An arginine on a strand gives this binding site its most distinctive feature: a positive charge set among threonines, a tyrosine and a few greasy residues. It belongs to a DUF5753 domain-containing protein from Frigoribacterium, and the binder facing it is a nanobody, a single antibody domain that reaches its target mainly through three loops, CDR1, CDR2 and CDR3. All structures and binding effects described here are computed, not measured.

Target sequence: MSSMESLESQVRALGLGHLNYVIGDPEASKPYALVIAKKAEIWTTFFVDERGLVEEQSVRTYGDQEAASADFIRLLRNMARIAEIDAELAARRRAAGQS

Starting nanobody sequence: DVQLVESGGGLVQPGGSLRLSCAASESTIRINAMAWYRQGPGEQRELVAVINSDGSANYADSVKGRFTISRDNAKNMVYLLMSNLRPEDTAVYYCNRPLRTPWGQGTQVTVSS

Here is the predicted structure of the unmutated complex.
Amino acid sequence: MSSMESLESQVRALGLGHLNYVIGDPEASKPYALVIAKKAEIWTTFFVDERGLVEEQSVRTYGDQEAASADFIRLLRNMARIAEIDAELAARRRAAGQS
Amino acid sequence: DVQLVESGGGLVQPGGSLRLSCAASESTIRINAMAWYRQGPGEQRELVAVINSDGSANYADSVKGRFTISRDNAKNMVYLLMSNLRPEDTAVYYCNRPLRTPWGQGTQVTVSS
Repeated sequence: MSSMESLESQVRALGLGHLNYVIGDPEASKPYALVIAKKAEIWTTFFVDERGLVEEQSVRTYGDQEAASADFIRLLRNMARIAEIDAELAARRRAAGQS
Repeated sequence: DVQLVESGGGLVQPGGSLRLSCAASESTIRINAMAWYRQGPGEQRELVAVINSDGSANYADSVKGRFTISRDNAKNMVYLLMSNLRPEDTAVYYCNRPLRTPWGQGTQVTVSS
């Protein structure tokens, strides 16, 4: 099993498979996605903006795949937490008639 | 538009050292990861080293232990200190943000006796 297949399985096992991410494509242009990929022998993570372009301030590099994968999962968990907060706030606005 | 200018290349004997410099036109570059690439004769451009915005650095296996990337955000500078140079390090060296094009003119490093 490749290390990237293992990461995909791990992400899904953690209940994070519904989040917007791309594994293994350094040319990914999926809007709003978190990307982990290897390019030119160096592991990277970055966000893609609304236009499908790399958000340059988000680019981080790592000395090996394990470090990149650990950070990728941490970032996905943060995305999940933000999504939960946003859903709770939206539900409160609907109940209060604010939206 | 941040302009990046490489300098510091030259002819050096095997085992020698050089320090390359990359001057950025604006301070906004300090929040980006910055990288050195190289392209040898007839070869594809390869990533050599990268320094994250927090100062942590990563290296290609071929240069680990011999090259050091650093940055001086006050001067808008990125450096590549090359030690124990080998003939296979001969290349044009370029600095840029990772994943970005186009490239500048670069600076030539030639390692030859």

Residues are numbered sequentially along each chain. The arginine is R60 of the target, and in the starting design the binder's D54 (CDR2) forms a salt bridge with it. Beside D54, N52 and N58 hydrogen-bond to target residues T61 and G63, while V50 and the framework residue L47 cover I42. In CDR3, L99 sits among K39, F46, V54 and V59, and R100 pairs with the acidic E56. In CDR1, I31 rests on Q57. Each trial below mutates the template, meaning the best design so far.

Trial 1 makes the mutation I31R in CDR1. The I31R variant is predicted to bind the target better, and it becomes the template. Both side chains lie against the target's Q57. A likely reason is that a long, polar arginine suits a polar glutamine better than a greasy isoleucine does. Elsewhere, V50 loses its contact with I42, and the binder's D61 comes near E41, a target residue of the same charge.

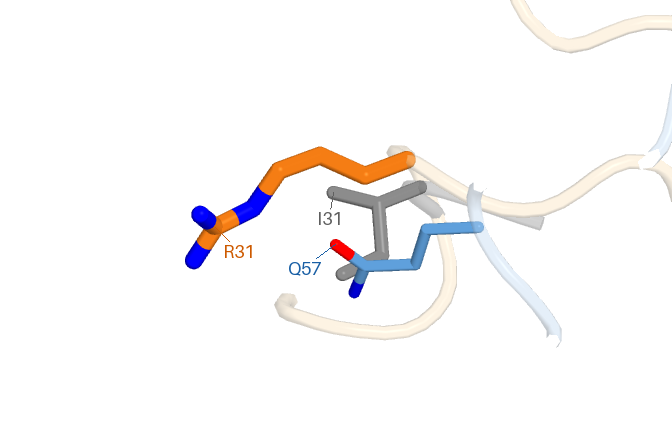
Close-up of I31R beside target residue Q57, with the old side chain in gray, the new one in orange and the target in blue. Throughout, dashed lines are the polar contacts of just the one model drawn; the text counts only contacts that most of the models share.

Trial 2 makes R31Y at the same CDR1 position. The R31Y variant's predicted engagement with the target fades severely, so the template stays. R31 lies along Q57, but the model cannot place the tyrosine variant with confidence, so no new contacts can be read. Tyrosine lacks arginine's charge and flexible length, which may be what costs it here.

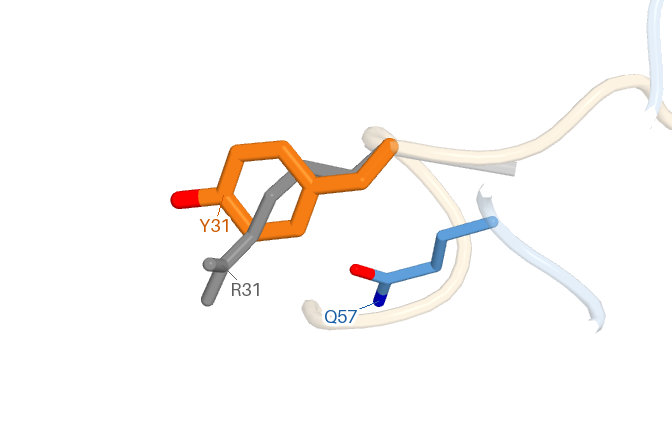
Close-up of R31Y near target residue Q57, laid onto the earlier design's pose.

Trial 3 makes D54G in CDR2. Relative to the template, predicted binding deteriorates sharply, and D54 is kept. The aspartate forms the salt bridge with R60 of the target; glycine has no side chain and so cannot replace that charge, the probable cause of the loss. The variant's own pose is uncertain.

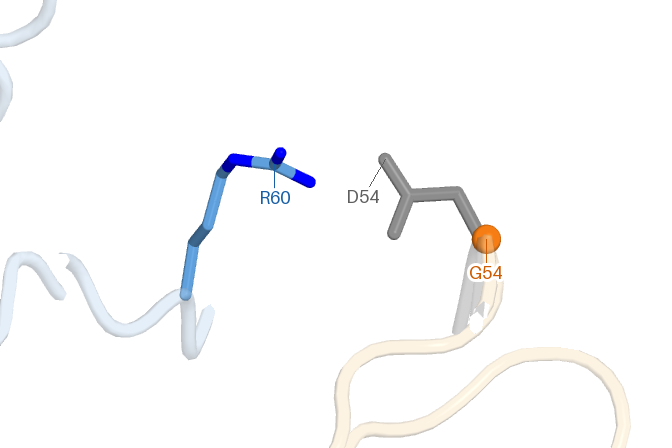
Close-up of D54G near target residue R60, laid onto the earlier design's pose.

Trial 4 makes N52R, also in CDR2. Against the template, the N52R variant loses heavily on predicted affinity and is dropped. N52 touches R60 and hydrogen-bonds to both the side chain and the backbone of T61. Arginine would bring a second positive charge close to the target's R60, and repulsion between the two is a reasonable inference, although no reliable arrangement emerges for the variant.

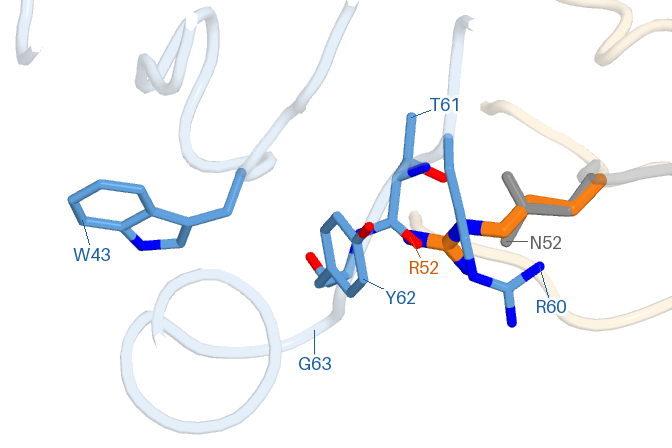
Close-up of N52R near target residues R60, T61, Y62 and G63, laid onto the earlier design's pose.

Trial 5 makes L99F in CDR3. So, the L99F variant versus the template: the variant is predicted to bind tighter, and F99 is carried forward along with R31. Where L99 meets F46 and V54 of the target, F99 meets K39, T44 and V59. The larger aromatic ring probably offers more surface to this mostly greasy patch. The binder's N32 also gains a hydrogen bond to Q57.

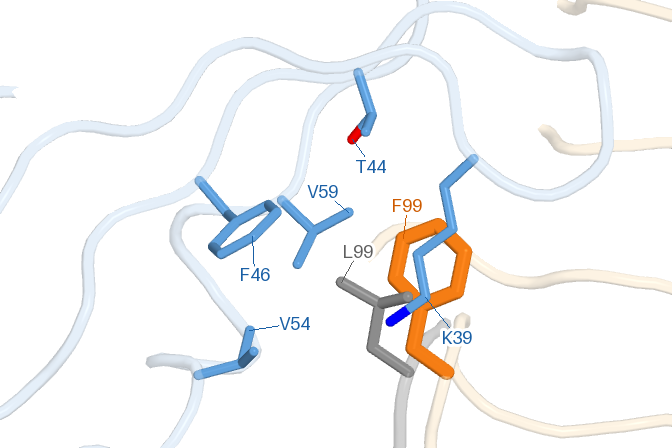
Close-up of L99F among target residues K39, T44, F46, V54 and V59.

Trial 6 joins three mutations, N52G/R97Q/F99H, in CDR2 and CDR3. Computed scoring against the target places the variant far below the template, which stands. In the template, N52 hydrogen-bonds to T61, R97 forms a salt bridge with E56 of the target, and F99 covers K39, T44 and V59. The changes put a hydrogen bond, a charge and a greasy contact at risk together, so the blame cannot be divided among them, and the model offers no dependable pose to help.

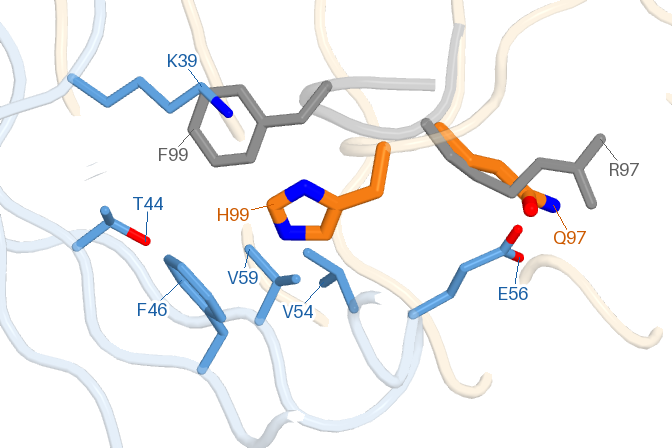
Close-up of F99H and R97Q near target residues K39, F46, E56 and V59, laid onto the earlier design's pose.

Trial 7 makes A33V in CDR1. The A33V variant is predicted to bind the target much worse and is set aside. A33 has only a marginal contact with V59 of the target, so there is little interaction to lose. Valine is bulkier, and a lack of room is the likeliest explanation, but with the variant's placement unsettled this remains a guess.

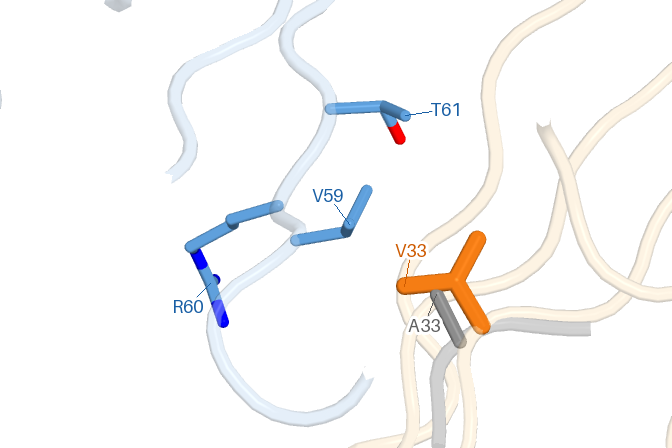
Close-up of A33V near target residues V59, R60 and T61.

Trial 8 joins R31K/D54S/N58L, across CDR1 and CDR2. Its predicted engagement with the target fades drastically, and the template is unchanged. R31 lies on Q57, D54 pairs with R60, and N58 hydrogen-bonds to T61 while resting on Y62. Serine lacks the charge for the salt bridge and leucine cannot hydrogen-bond through its side chain; either could contribute, but the trial does not separate them, or clear the lysine.

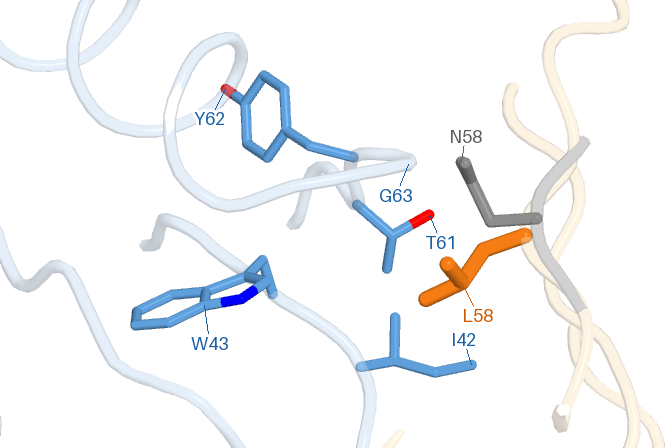
Close-up of N58L near target residues I42, T61, Y62 and G63, laid onto the earlier design's pose.

Trial 9 makes D54G again, now with F99 in the template. Relative to that template, predicted binding again deteriorates sharply, and D54 remains. The improved CDR3 does not appear to make up for the missing partner of R60, which fits the charge-based reading of the earlier attempt.

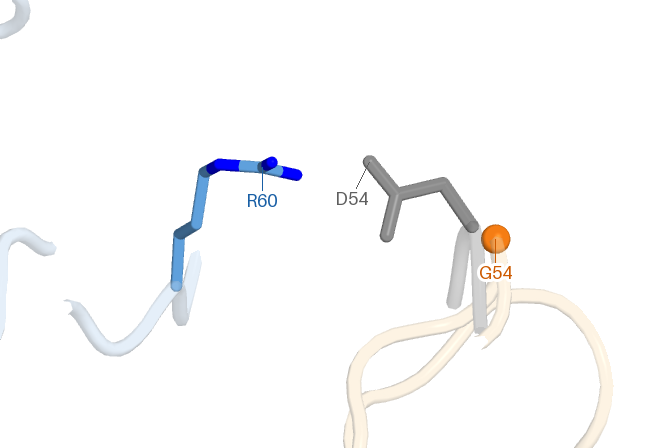
Close-up of D54G near target residue R60, laid onto the earlier design's pose.

Trial 10 makes D54E. Against the template, the D54E variant loses on predicted affinity by a wide margin and is not kept. Glutamate carries the same negative charge as aspartate, so charge alone does not seem to be enough for R60. Its side chain is one carbon longer, and that extra length may not fit, though the model gives no trustworthy contacts to confirm it.

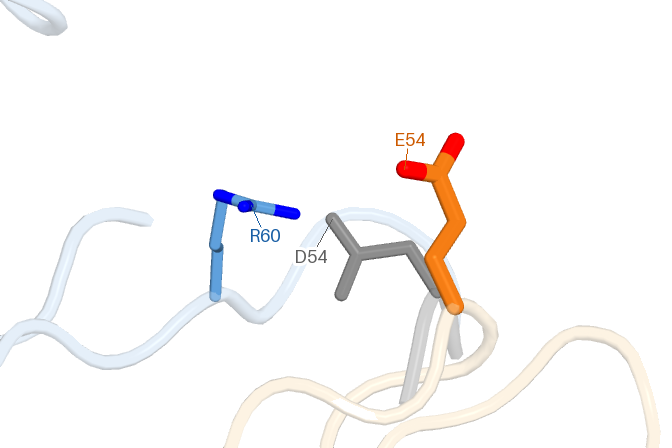
Close-up of D54E near target residue R60, laid onto the earlier design's pose.

Trial 11 makes N58Y in CDR2. So, the N58Y variant versus the template: the variant is predicted to bind far weaker, and N58 stays. The asparagine hydrogen-bonds to T61 of the target and touches Y62. Tyrosine can also hydrogen-bond, but it is much larger, and its size is the more likely problem. Where it would settle is unclear.

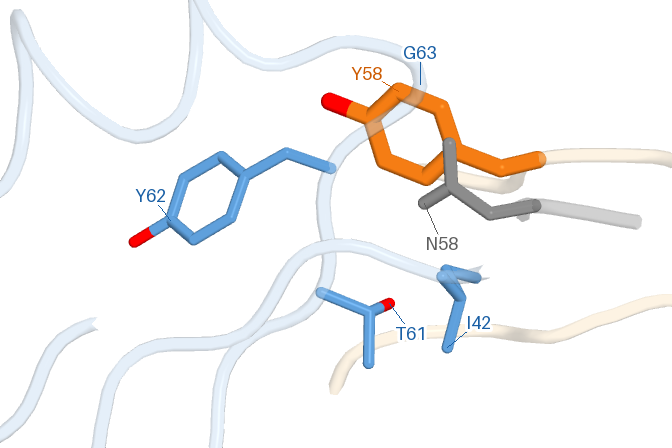
Close-up of N58Y near target residues I42, T61, Y62 and G63.

Trial 12 makes S56Q, also in CDR2. Computed scoring against the target places the variant far below the template, and it is discarded. S56 only grazes R60, so the contacts do not account for so large a drop. Glutamine is uncharged like serine but longer, so crowding is possible.

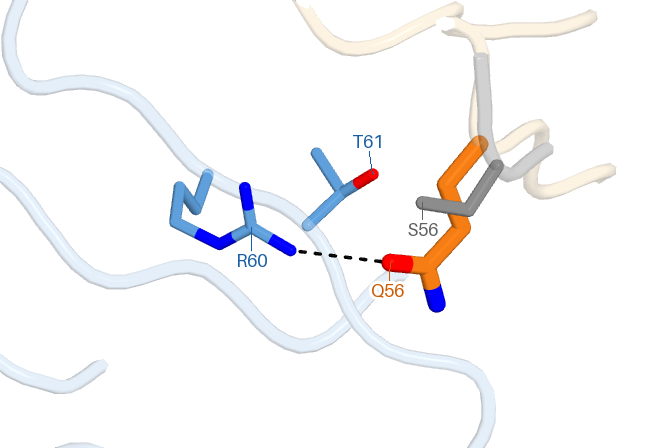
Close-up of S56Q near target residues R60 and T61.

Trial 13 makes N58H. The N58H variant is predicted to bind the target worse, though not as drastically as N58Y, and the template holds. Here the model does give a pose: H58 hydrogen-bonds to the backbone of T61 and G63 and rests on T61, Y62 and G63. Those contacts look at least as rich as the asparagine's, so they do not explain the decline.

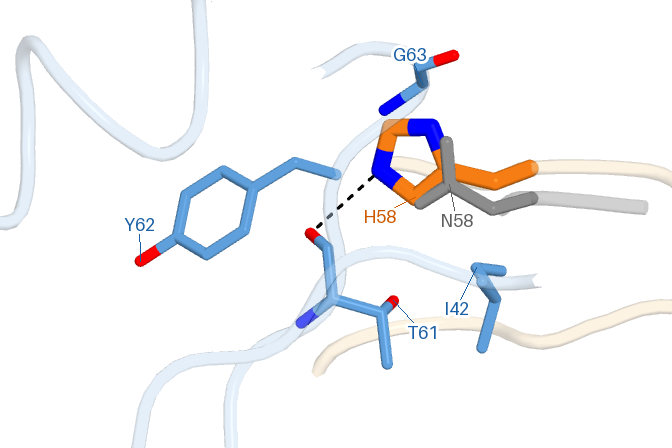
Close-up of N58H near target residues I42, T61, Y62 and G63.

Trial 14 joins R31H/A33L/V50I. Its predicted engagement with the target fades severely, and none of the three is kept. R31 lies on Q57, A33 is at the edge of V59, and V50 rests on T61. Leucine in place of A33 adds bulk where valine also fares badly, which makes it a suspect, but the three effects cannot be separated.

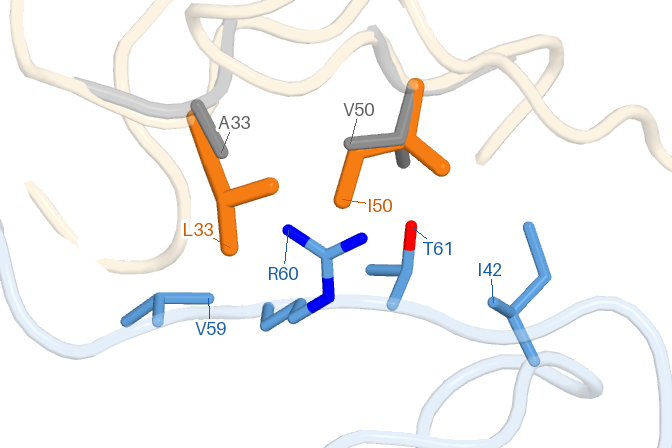
Close-up of V50I and A33L near target residues I42, V59, R60 and T61, laid onto the earlier design's pose.

Trial 15 makes N32H in CDR1. Relative to the template, predicted binding deteriorates, and N32 remains. The asparagine's hydrogen bond to Q57 gives way to histidine lying against E56 and Q57, while the binder's F99 loses its contact with T44. The lost hydrogen bond may not be repaid by the new contact.

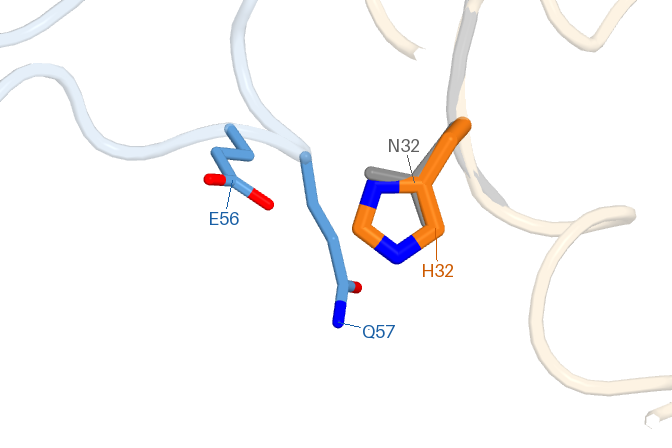
Close-up of N32H beside target residues E56 and Q57.

Trial 16 joins N32L/P98L/R100G, in CDR1 and CDR3. Against the template, this variant wins on predicted affinity by a large margin, and all three mutations are carried forward. L32 lies against E56 and Q57, and L98 adds K39 to the contact P98 already has with V59. G100 gives up a salt bridge with E56, though R97 now rests on that residue. Added greasy surface may outweigh the lost charge pair, but no single mutation can claim the gain.

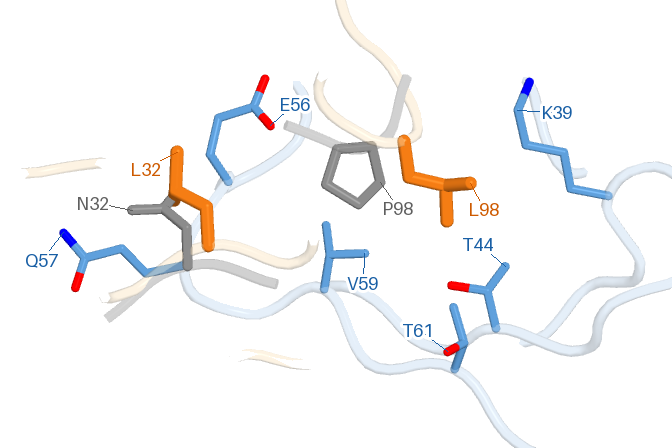
Close-up of P98L and N32L near target residues K39, E56, Q57 and V59.

Trial 17 makes R31I, restoring the starting residue at that position. So, the R31I variant versus the template: they are predicted to bind about the same, and R31 is retained. Isoleucine only skims Q57, and R97 loses its salt bridge with E56. These losses would suggest weaker binding, so the contacts do not explain the tie. The benefit of arginine here seems to depend on its surroundings.

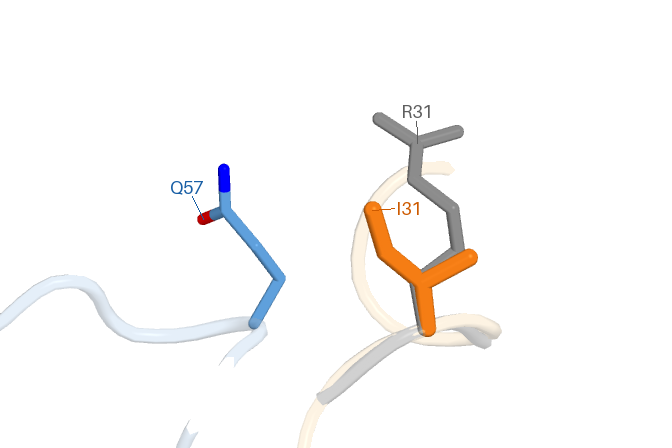
Close-up of R31I beside target residue Q57.

Trial 18 makes V50N in CDR2. Computed scoring against the target places the variant far below the template, which is left as it is. V50 rests on I42 and T61 of the target. Asparagine is similar in size but polar, so a poor match with greasy I42 is the likely reason, even though the variant's pose is unresolved.

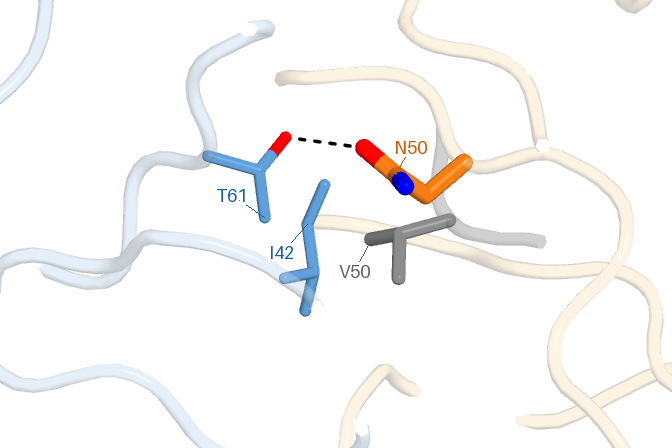
Close-up of V50N near target residues I42 and T61.

The best design overall is therefore the one from trial 16, with I31R, N32L, P98L, L99F and R100G relative to the start. It is predicted to bind far better than the starting design, in a pose the model holds with confidence.

Final nanobody sequence: DVQLVESGGGLVQPGGSLRLSCAASESTIRRLAMAWYRQGPGEQRELVAVINSDGSANYADSVKGRFTISRDNAKNMVYLLMSNLRPEDTAVYYCNRLFGTPWGQGTQVTVSS

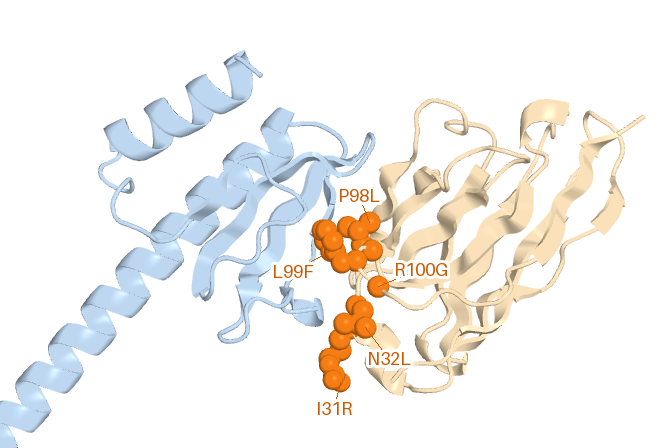
The whole final complex, with the target in pale blue, the binder in pale orange and the side chains that differ from the start shown as orange spheres.

What the predictions favor is a binder that answers R60 with a negative charge of the right length. Aspartate at 54 serves, while glycine and glutamate each fail alone. Next to it, position 52 favors asparagine, which hydrogen-bonds to T61, and arginine is best avoided there. Position 58 also favors asparagine, since tyrosine and histidine both lose ground. Small residues suit positions 33 and 56, and a greasy valine suits position 50, over I42 and T61.

In CDR3, the patch formed by K39, F46, V54 and V59 favors a large aromatic side chain at position 99. Leucines at 32 and 98 and glycine at 100 belong to the strongest predicted combination, but their separate worth is untested; histidine at 32 does worse than asparagine. R97 faces E56 with a suitable charge, though its importance is never isolated. At position 31, arginine helps in the first setting and merely ties with isoleucine in the last, while tyrosine does badly. One feature still open to improvement is the binder's D61, whose negative charge lies close to the target's E41.